Target, a DUF4177 domain-containing protein from Bacteroidota (possibly a single domain of it): MEKFEYKILNISRQHLKREKFQEELIGRLNDLGELGWEVITIEGLTEASLLMQAGHTGEILFILKRKKVF

Starting antibody Fv, with each chain numbered sequentially: VH: EVQLVESGGGLVQPGGSLRLSCVASGLTIKSHNMSWVRQAPGKGLEWVSAIYGISGPIYYSDSVKGRFTISRDSSMNTLYLQMDSLRVEDTAVYFCARGVVIGFNFDGDPQTLIRYWGQGTLVTVSS VL: QSVVTQPPSVSAAPGQKVTISCSGGSFGSDDDYVSWYQQLPGTAPKLLIYDNRRRPSGIPDRFSGSKSGTSATLDITGLQTGDEADYYCGTYDSSRYQWVFGGGTKLTVL

Here is the predicted structure of the unmutated complex.
Amino acid sequence: MEKFEYKILNISRQHLKREKFQEELIGRLNDLGELGWEVITIEGLTEASLLMQAGHTGEILFILKRKKVF
Amino acid sequence: EVQLVESGGGLVQPGGSLRLSCVASGLTIKSHNMSWVRQAPGKGLEWVSAIYGISGPIYYSDSVKGRFTISRDSSMNTLYLQMDSLRVEDTAVYFCARGVVIGFNFDGDPQTLIRYWGQGTLVTVSS
Amino acid sequence: QSVVTQPPSVSAAPGQKVTISCSGGSFGSDDDYVSWYQQLPGTAPKLLIYDNRRRPSGIPDRFSGSKSGTSATLDITGLQTGDEADYYCGTYDSSRYQWVFGGGTKLTVL
Repeated sequence: MEKFEYKILNISRQHLKREKFQEELIGRLNDLGELGWEVITIEGLTEASLLMQAGHTGEILFILKRKKVF
Repeated sequence: EVQLVESGGGLVQPGGSLRLSCVASGLTIKSHNMSWVRQAPGKGLEWVSAIYGISGPIYYSDSVKGRFTISRDSSMNTLYLQMDSLRVEDTAVYFCARGVVIGFNFDGDPQTLIRYWGQGTLVTVSS
Repeated sequence: QSVVTQPPSVSAAPGQKVTISCSGGSFGSDDDYVSWYQQLPGTAPKLLIYDNRRRPSGIPDRFSGSKSGTSATLDITGLQTGDEADYYCGTYDSSRYQWVFGGGTKLTVL
């Protein structure tokens, strides 16, 4: 049975508005892909605290996996 | 396939200047982490400078900070190293290199490894 | 300021095994990664090992790496005369935002 390892990467939602954000993100994901990482899911996290009432951003989590080597 | 070709090396007197160029093919350098690494004759590898990603930032080793400037021209797919106030100890083969992200937090600088190397260009600083 | 230390030289006969060590405080965390590079005479460095133990495509499995704490090793088995080269470990020092190489190890195949 194949074994896997996982990586969690997070991105503050405030980056979604930055110029060239998509190009920067794709470049970083392609680099990780070159080393065997595969994005398996993307989760949006929104804080439900009073601090979020000030227009604060949440997080976007990328969960990646790759085959484990020994 | 990734190729990195350096040019601009040569003989220069102490206090002089040179600009190194690195033309990339098989990648778009504006979207990658790029660096310069040097090797003095008979010595080991020394990291010199890097520019991380599209937005920066830029970092320099202490040995060159204030004298060298890394930059890139995306339209020419070219990385540069402007070397000013050259010293005899700057004599080395200078390698252009591409870094690969191995971990990242988008709010921090990405952790990288140096994956691809050019063949180098020789800079000799001598009277 | 981080110093990464390697022995200056190692040697062994063809067919034998060598171990090249690499130590430094800049990779003491489980989240820090060590890479290894081979530099044949007169050539540019080539990546042998990344992420402590992984081989890129085209690197034979007689090259292997490991890391424990602040120490890393490169093992080369079945030595060939073509393995005679300089070997460097390297790591990203996140506290200084800089790449750091070890001093290098010259391998002689006798």

The site spanned a helical stretch of the target, from His15 to Leu35, and the neighboring strands. Heavy CDR-H3 made most of the contacts, laying Phe104 and Phe106 against a largely hydrophobic surface and pairing Arg98 with target Asp31 and Glu34. Heavy CDR-H2 reached target Glu23 and Glu24, while light CDR-L2 sat by target Glu5, Arg66 and Val69. None of these binders was made or tested, and all structures and binding effects are predictions.

Heavy V101L with light R54F was predicted to impair binding severely. In CDR-H3, heavy Val101 had rested on target Asp31 and formed a backbone hydrogen bond with it. Light Arg54, in CDR-L2, had made a salt bridge with target Glu5, hydrogen-bonded to the Lys67 backbone and lain against Arg66 and Val69. Phenylalanine cannot supply those polar bonds, but the mutant had no reliable pose and either mutation could have been responsible.

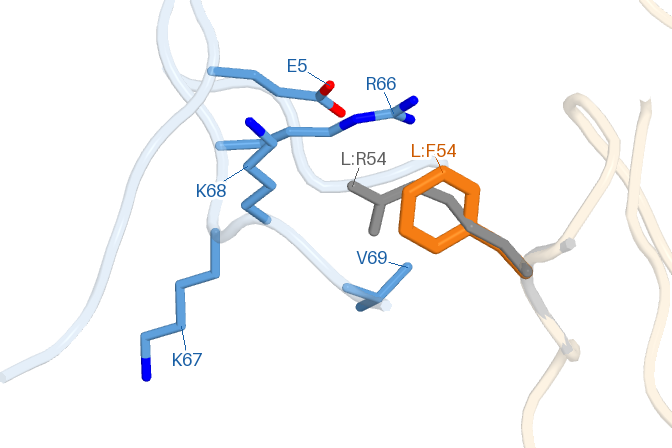
Light R54F laid onto the earlier pose near target Glu5, Arg66 and Val69, with the old side chain gray, the new one orange and target residues blue. The close-ups each come from a single predicted structure, whose polar contacts are dashed; the text follows the consensus of the predictions, so the two can differ.

Heavy R98L also brought a large predicted loss of binding. Arg98, at the base of CDR-H3, had formed salt bridges with target Asp31 and Glu34. The mutant could not be placed with confidence, probably because leucine offered those carboxylates neither charge nor hydrogen bonds.

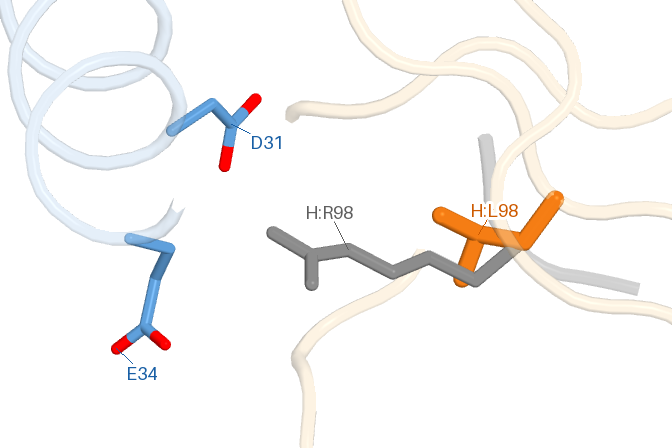
Heavy R98L beside target Asp31 and Glu34.

Histidine at the same position, heavy R98H, was predicted to impair binding, though less drastically. Again no dependable pose emerged. Histidine is polar but shorter than arginine and mostly neutral, so it was likely a poor partner for the acidic pair.

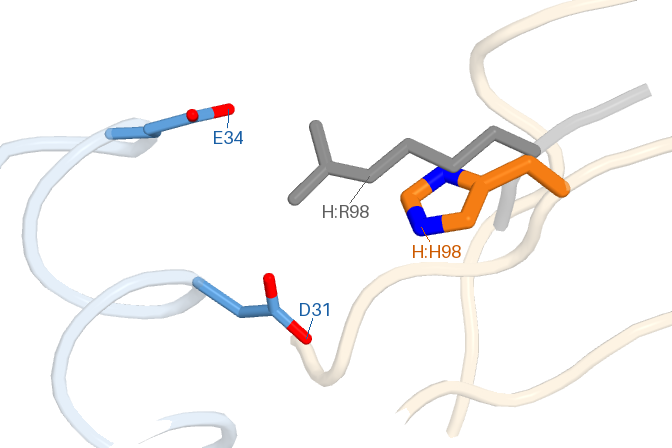
Heavy R98H with target Asp31 and Glu34.

Heavy F106Y was predicted to improve binding. In CDR-H3, Phe106 had lain among target Ile11, His15, Phe21, Glu24, Leu25 and Arg28. Tyr106 sat instead against target Ile11, Ser12 and Glu59, with a backbone-to-backbone hydrogen bond to Ser12, and heavy Phe104 gained contact with target Phe62. The hydroxyl may have favored this more polar spot, reseating the loop along the strand. This mutant became the running best.

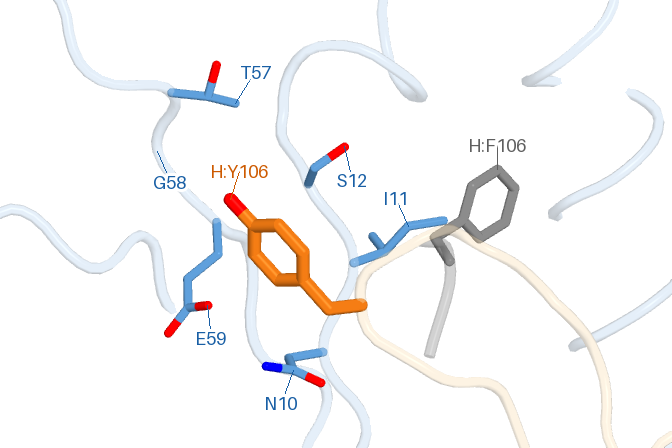
Heavy F106Y near target Ile11, Ser12 and Glu59, with the old binder laid onto the new pose.

With heavy Y106S, predicted binding fell sharply. No trustworthy pose remained. Serine kept a hydroxyl but lacked the ring that had covered target Ile11, Ser12 and Glu59, suggesting that a small polar group was not enough.

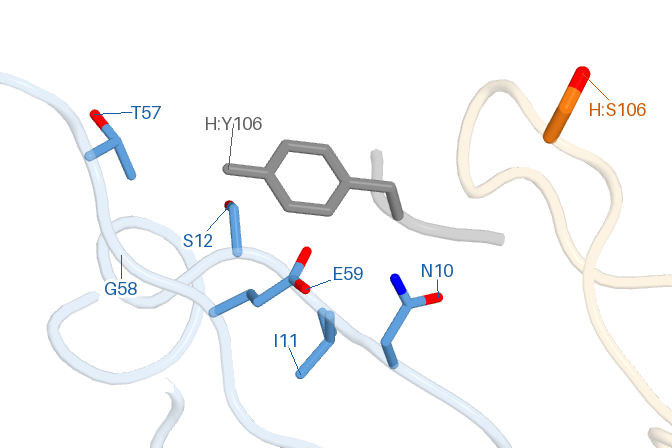
Heavy Y106S laid onto the earlier pose by target Ile11, Ser12 and Glu59.

Heavy S31K left predicted binding essentially unchanged. Ser31, in CDR-H1, had had no consistent contact, and the lysine only grazed target Glu23, while heavy Leu113 lost its contact with target Leu35. An opposite charge at the rim apparently added little, and the mutation was not kept.

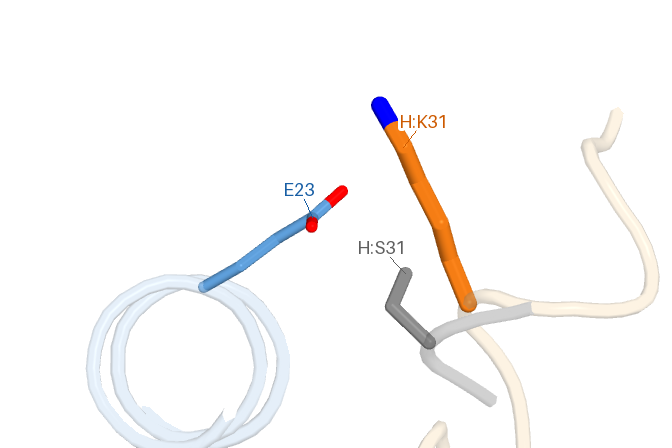
Heavy S31K near target Glu23.

Heavy G103R was predicted to impair binding. Gly103, in CDR-H3, had just brushed target Leu9 and Leu32, whereas the arginine put a positive charge near target Lys7. Heavy Phe104 lost its contact with target Phe62, and the backbone hydrogen bonds from heavy Tyr106 and Asp107 to target Ser12 and His15 disappeared. Repulsion and added bulk probably displaced the loop.

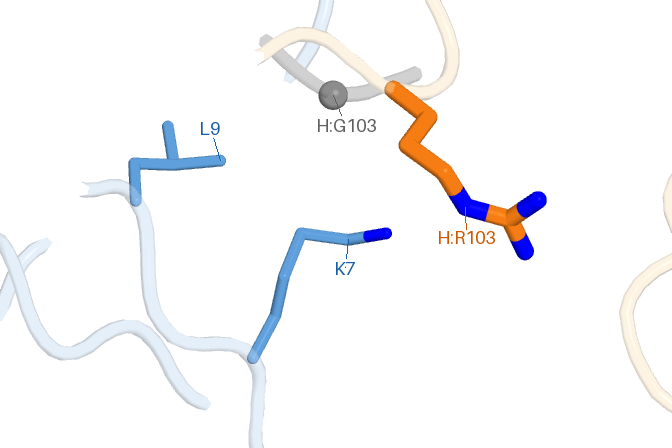
Heavy G103R next to target Lys7 and Leu9.

Together, heavy D107F and light R54Y were predicted to improve binding. In CDR-H3, Phe107 only skimmed target His15, where Asp107 had made a backbone hydrogen bond. Light Tyr54 replaced the salt bridge to target Glu5 with a hydrogen bond and lay against Glu5, Arg66 and Val69, giving up the bond to the Lys67 backbone. Light Asp51 gained packing with target Arg66, although light Arg53 came near the like-charged target Lys68. Tyrosine may have helped by satisfying Glu5 without putting a positive charge beside Arg66, but neither mutation was tested alone. Both joined the running best.

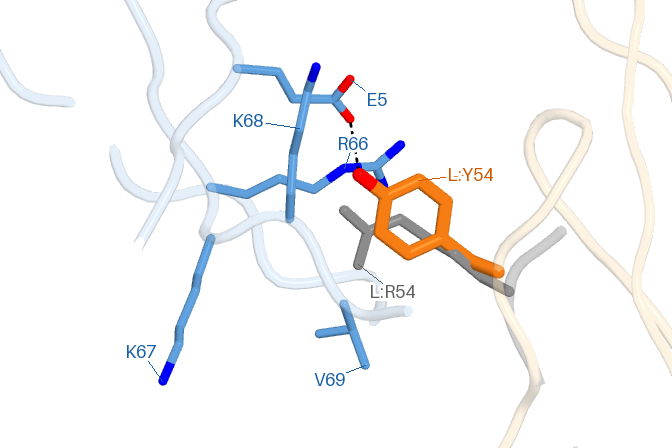
Light R54Y among target Glu5, Arg66 and Val69.

A large predicted impairment followed from heavy Y106L with light R55E. Heavy Tyr106 had been packed against target Ile11, Ser12 and Glu59, its backbone bonded to those of Asn10 and Ser12, while light Arg55 in CDR-L2 had scarcely reached target Phe70. The mutant's pose was uncertain. Loss of the aromatic ring seemed the likelier cause, though the charge reversal could have contributed.

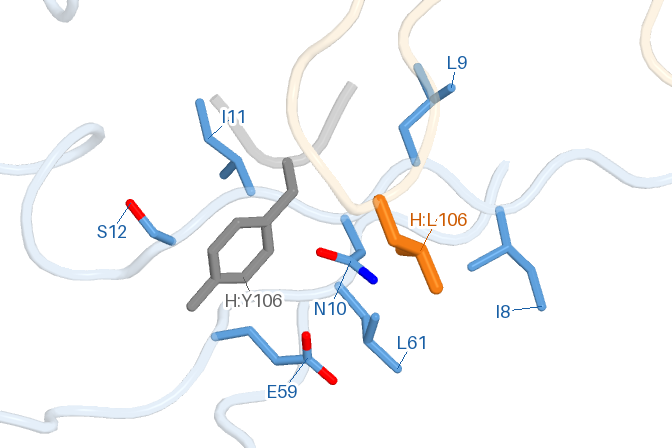
Heavy Y106L laid onto the earlier pose near target Asn10, Ile11, Ser12 and Glu59.

Heavy D109I was predicted to impair binding heavily. Asp109, in CDR-H3, had made only glancing contact with target Arg28, and the mutant gave no reliable pose. The contacts did not explain so large an effect.

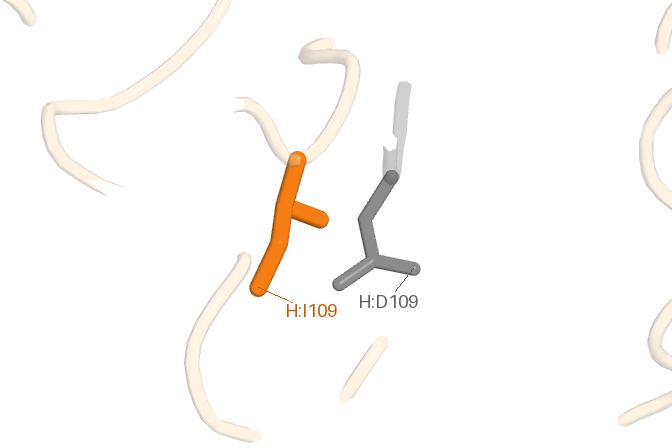
Heavy D109I laid onto the earlier pose, with no target residue close enough to draw.

Combining light D51W and light Y54A greatly impaired predicted binding. Asp51 had formed a salt bridge with target Arg66, and Tyr54 had hydrogen-bonded to target Glu5 and covered Arg66 and Val69. The mutant, which could not be confidently placed, lacked both the acid and the tyrosine ring in CDR-L2, so the two effects could not be separated.

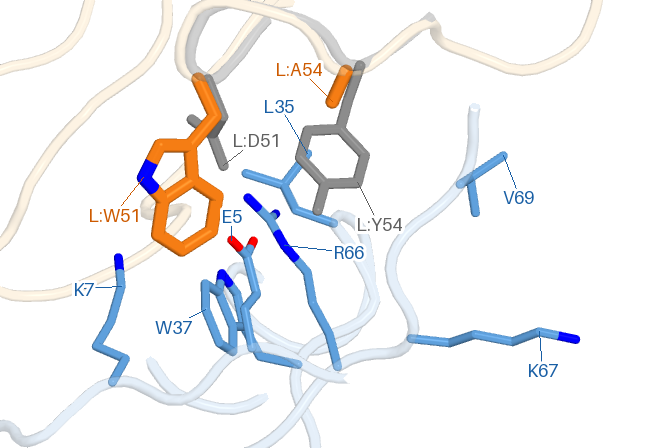
Light D51W and Y54A laid onto the earlier pose around target Glu5, Arg66 and Val69.

For heavy Y106P, the prediction was a severe impairment of binding. Proline kept no stable contact where tyrosine had paired with the backbone of target Asn10 and Ser12, and heavy Tyr116 lost its packing against target Glu34. Proline has no aromatic ring or backbone NH and restricts loop shape, any of which could have mattered.

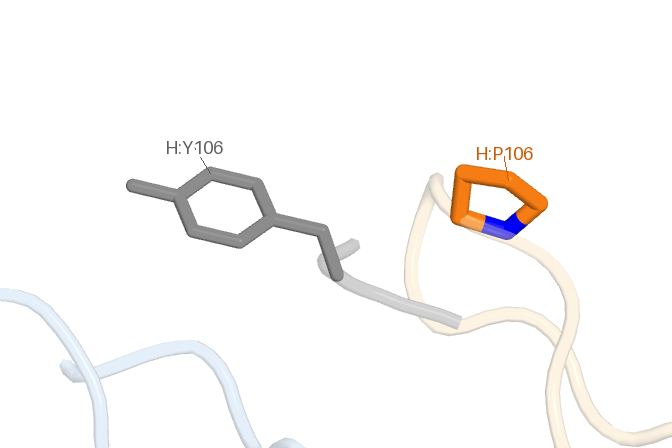
Heavy Y106P with the old binder laid onto the new pose and no target residue near enough to show.

Heavy S55K was predicted to impair binding strongly. Ser55, in CDR-H2, had lightly touched target Glu24, and the mutant had no dependable pose. Although that glutamate might seem to invite a lysine, target Lys20 was also close, so crowding or repulsion was a possible explanation.

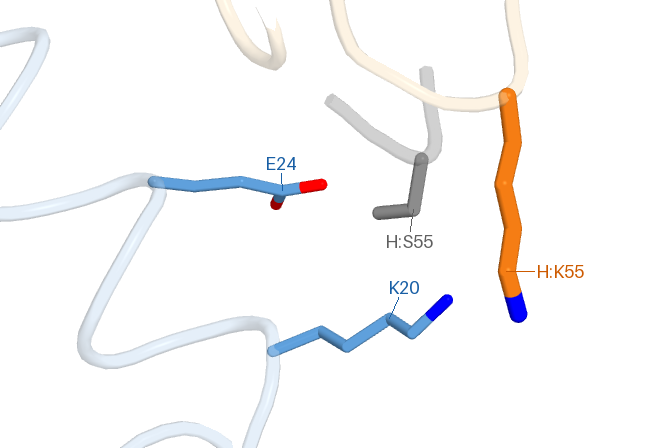
Heavy S55K by target Lys20 and Glu24.

Heavy N105D with heavy P110V made no appreciable difference to predicted binding. In CDR-H3, Asp105 brushed target Asn10 and Ile11 as asparagine had, and Val110 took over proline's packing against target Arg28. Heavy Lys30 regained a salt bridge with target Glu23, and heavy Ile54 and Phe104 picked up target Lys20 and Asn10, respectively. These similarly sized replacements were tolerated as a pair but not carried forward.

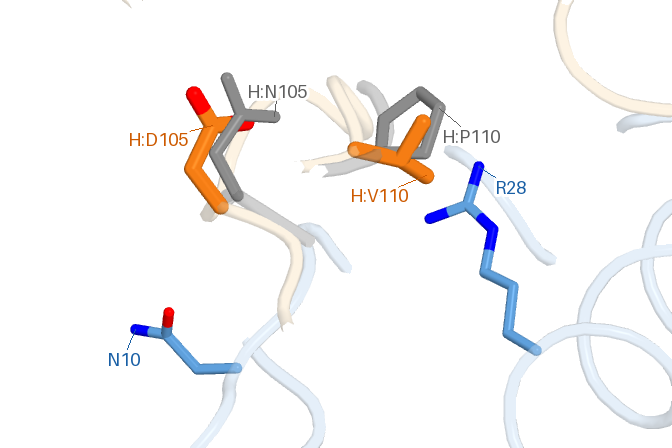
Heavy N105D and P110V with target Asn10 and Arg28.

Predicted binding was badly impaired by heavy R98P with heavy Y116F. At opposite ends of CDR-H3, Arg98 had paired with target Asp31 and Glu34, and Tyr116 had hydrogen-bonded to Glu34. The new side chains could make none of those bonds, and no credible pose was found. The earlier Arg98 mutants suggested that losing arginine could suffice, leaving the tyrosine hydroxyl's value unresolved.

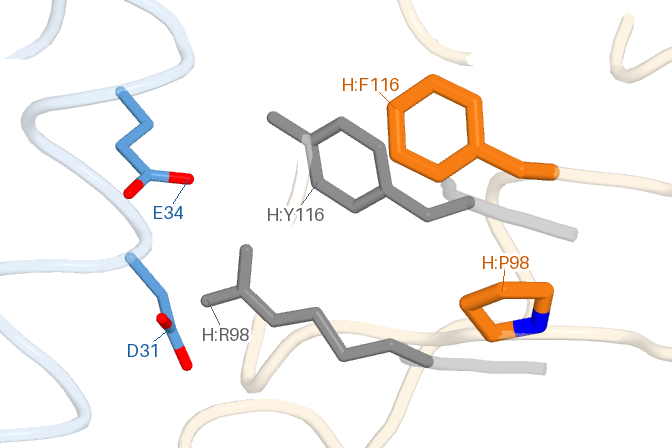
Heavy R98P and Y116F beside target Asp31 and Glu34.

Heavy D109T produced a steep drop in predicted binding. Like the isoleucine mutant, it had no reliable pose, despite the aspartate's marginal contact with target Arg28. Both replacements were uncharged and beta-branched, so aspartate may have supported the loop's shape or provided a useful charge, but the contacts did not settle this.

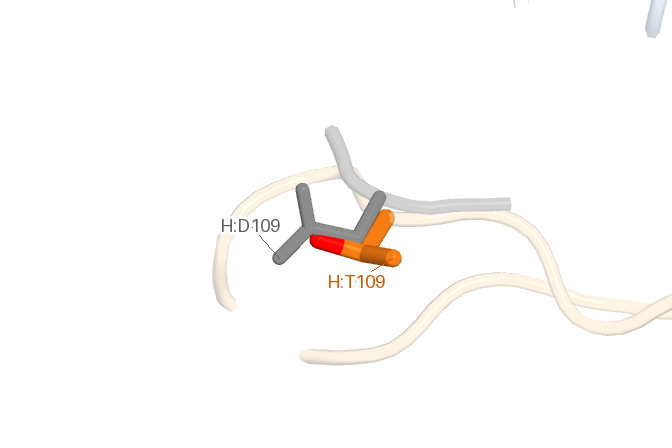
Heavy D109T, with no target residue within drawing range.

Heavy F104W was predicted to improve binding. In CDR-H3, Phe104 had nestled against target Leu9, Leu25, Arg28 and Phe62. Trp104 kept Leu9, Arg28 and Phe62 and exchanged Leu25 for Leu32. The larger ring probably filled the hydrophobic space between helix and strands more fully, and this mutant became the running best.

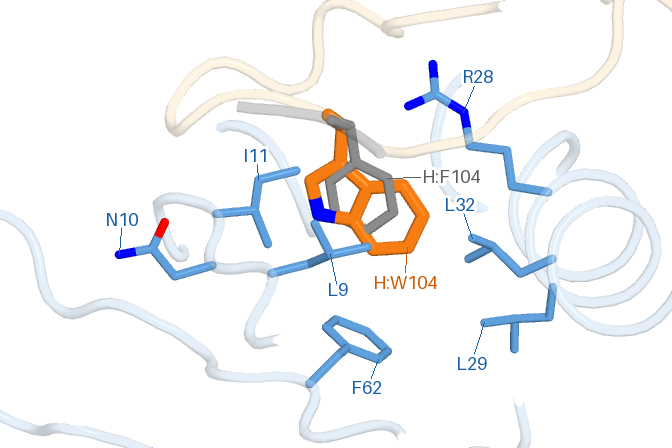
Heavy F104W among target Leu9, Arg28, Leu32 and Phe62.

Heavy G108D was about neutral for predicted binding. In CDR-H3, the backbone hydrogen bond from Gly108 to target Arg28 gave way to a salt bridge with target Arg18. Heavy Trp104 traded target Leu32 for Ile11, and heavy Lys30 and Ile54 gained target Glu23 and Lys20, respectively, but heavy Ser55 lost its hydrogen bonds to target Glu24. Gains and losses appeared to cancel, and glycine was retained.

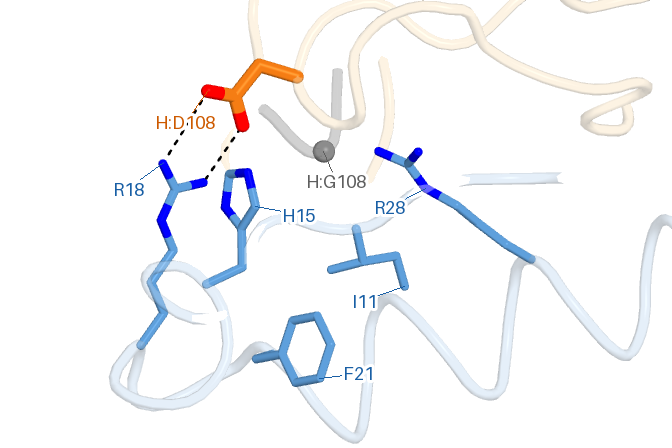
Heavy G108D near target His15, Arg18 and Arg28.

The best design overall carried heavy F104W, F106Y and D107F with light R54Y. It was predicted to bind far better than the start, with moderate confidence in the modelled interface.

Final sequence: VH: EVQLVESGGGLVQPGGSLRLSCVASGLTIKSHNMSWVRQAPGKGLEWVSAIYGISGPIYYSDSVKGRFTISRDSSMNTLYLQMDSLRVEDTAVYFCARGVVIGWNYFGDPQTLIRYWGQGTLVTVSS VL: QSVVTQPPSVSAAPGQKVTISCSGGSFGSDDDYVSWYQQLPGTAPKLLIYDNRYRPSGIPDRFSGSKSGTSATLDITGLQTGDEADYYCGTYDSSRYQWVFGGGTKLTVL

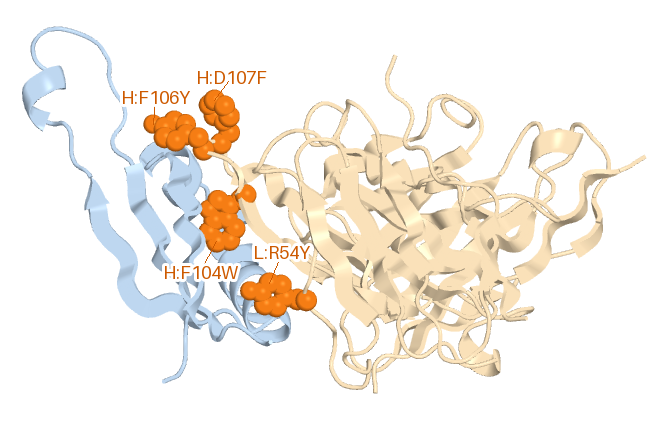
The final complex, with the target pale blue, the binder pale orange and the side chains that differ from the start as orange spheres.

For this target, the predictions favored an interface carried by CDR-H3: tryptophan at heavy 104 against target Leu9, Arg28, Leu32 and Phe62, tyrosine at heavy 106 with backbone pairing to target Ser12, and arginine at heavy 98 for target Asp31 and Glu34. Around target Glu5 and Arg66, the favored arrangement was an acidic light Asp51 and a hydrogen-bonding aromatic light Tyr54, the latter supported only in combination with heavy Phe107. The predictions argued against non-aromatic residues at heavy 106, losing the charge at heavy 98, replacing heavy Asp109 with beta-branched residues, and putting long cationic side chains at heavy Gly103 or Ser55, both near target lysines. Extra charges at heavy 31 and 108 brought no predicted gain.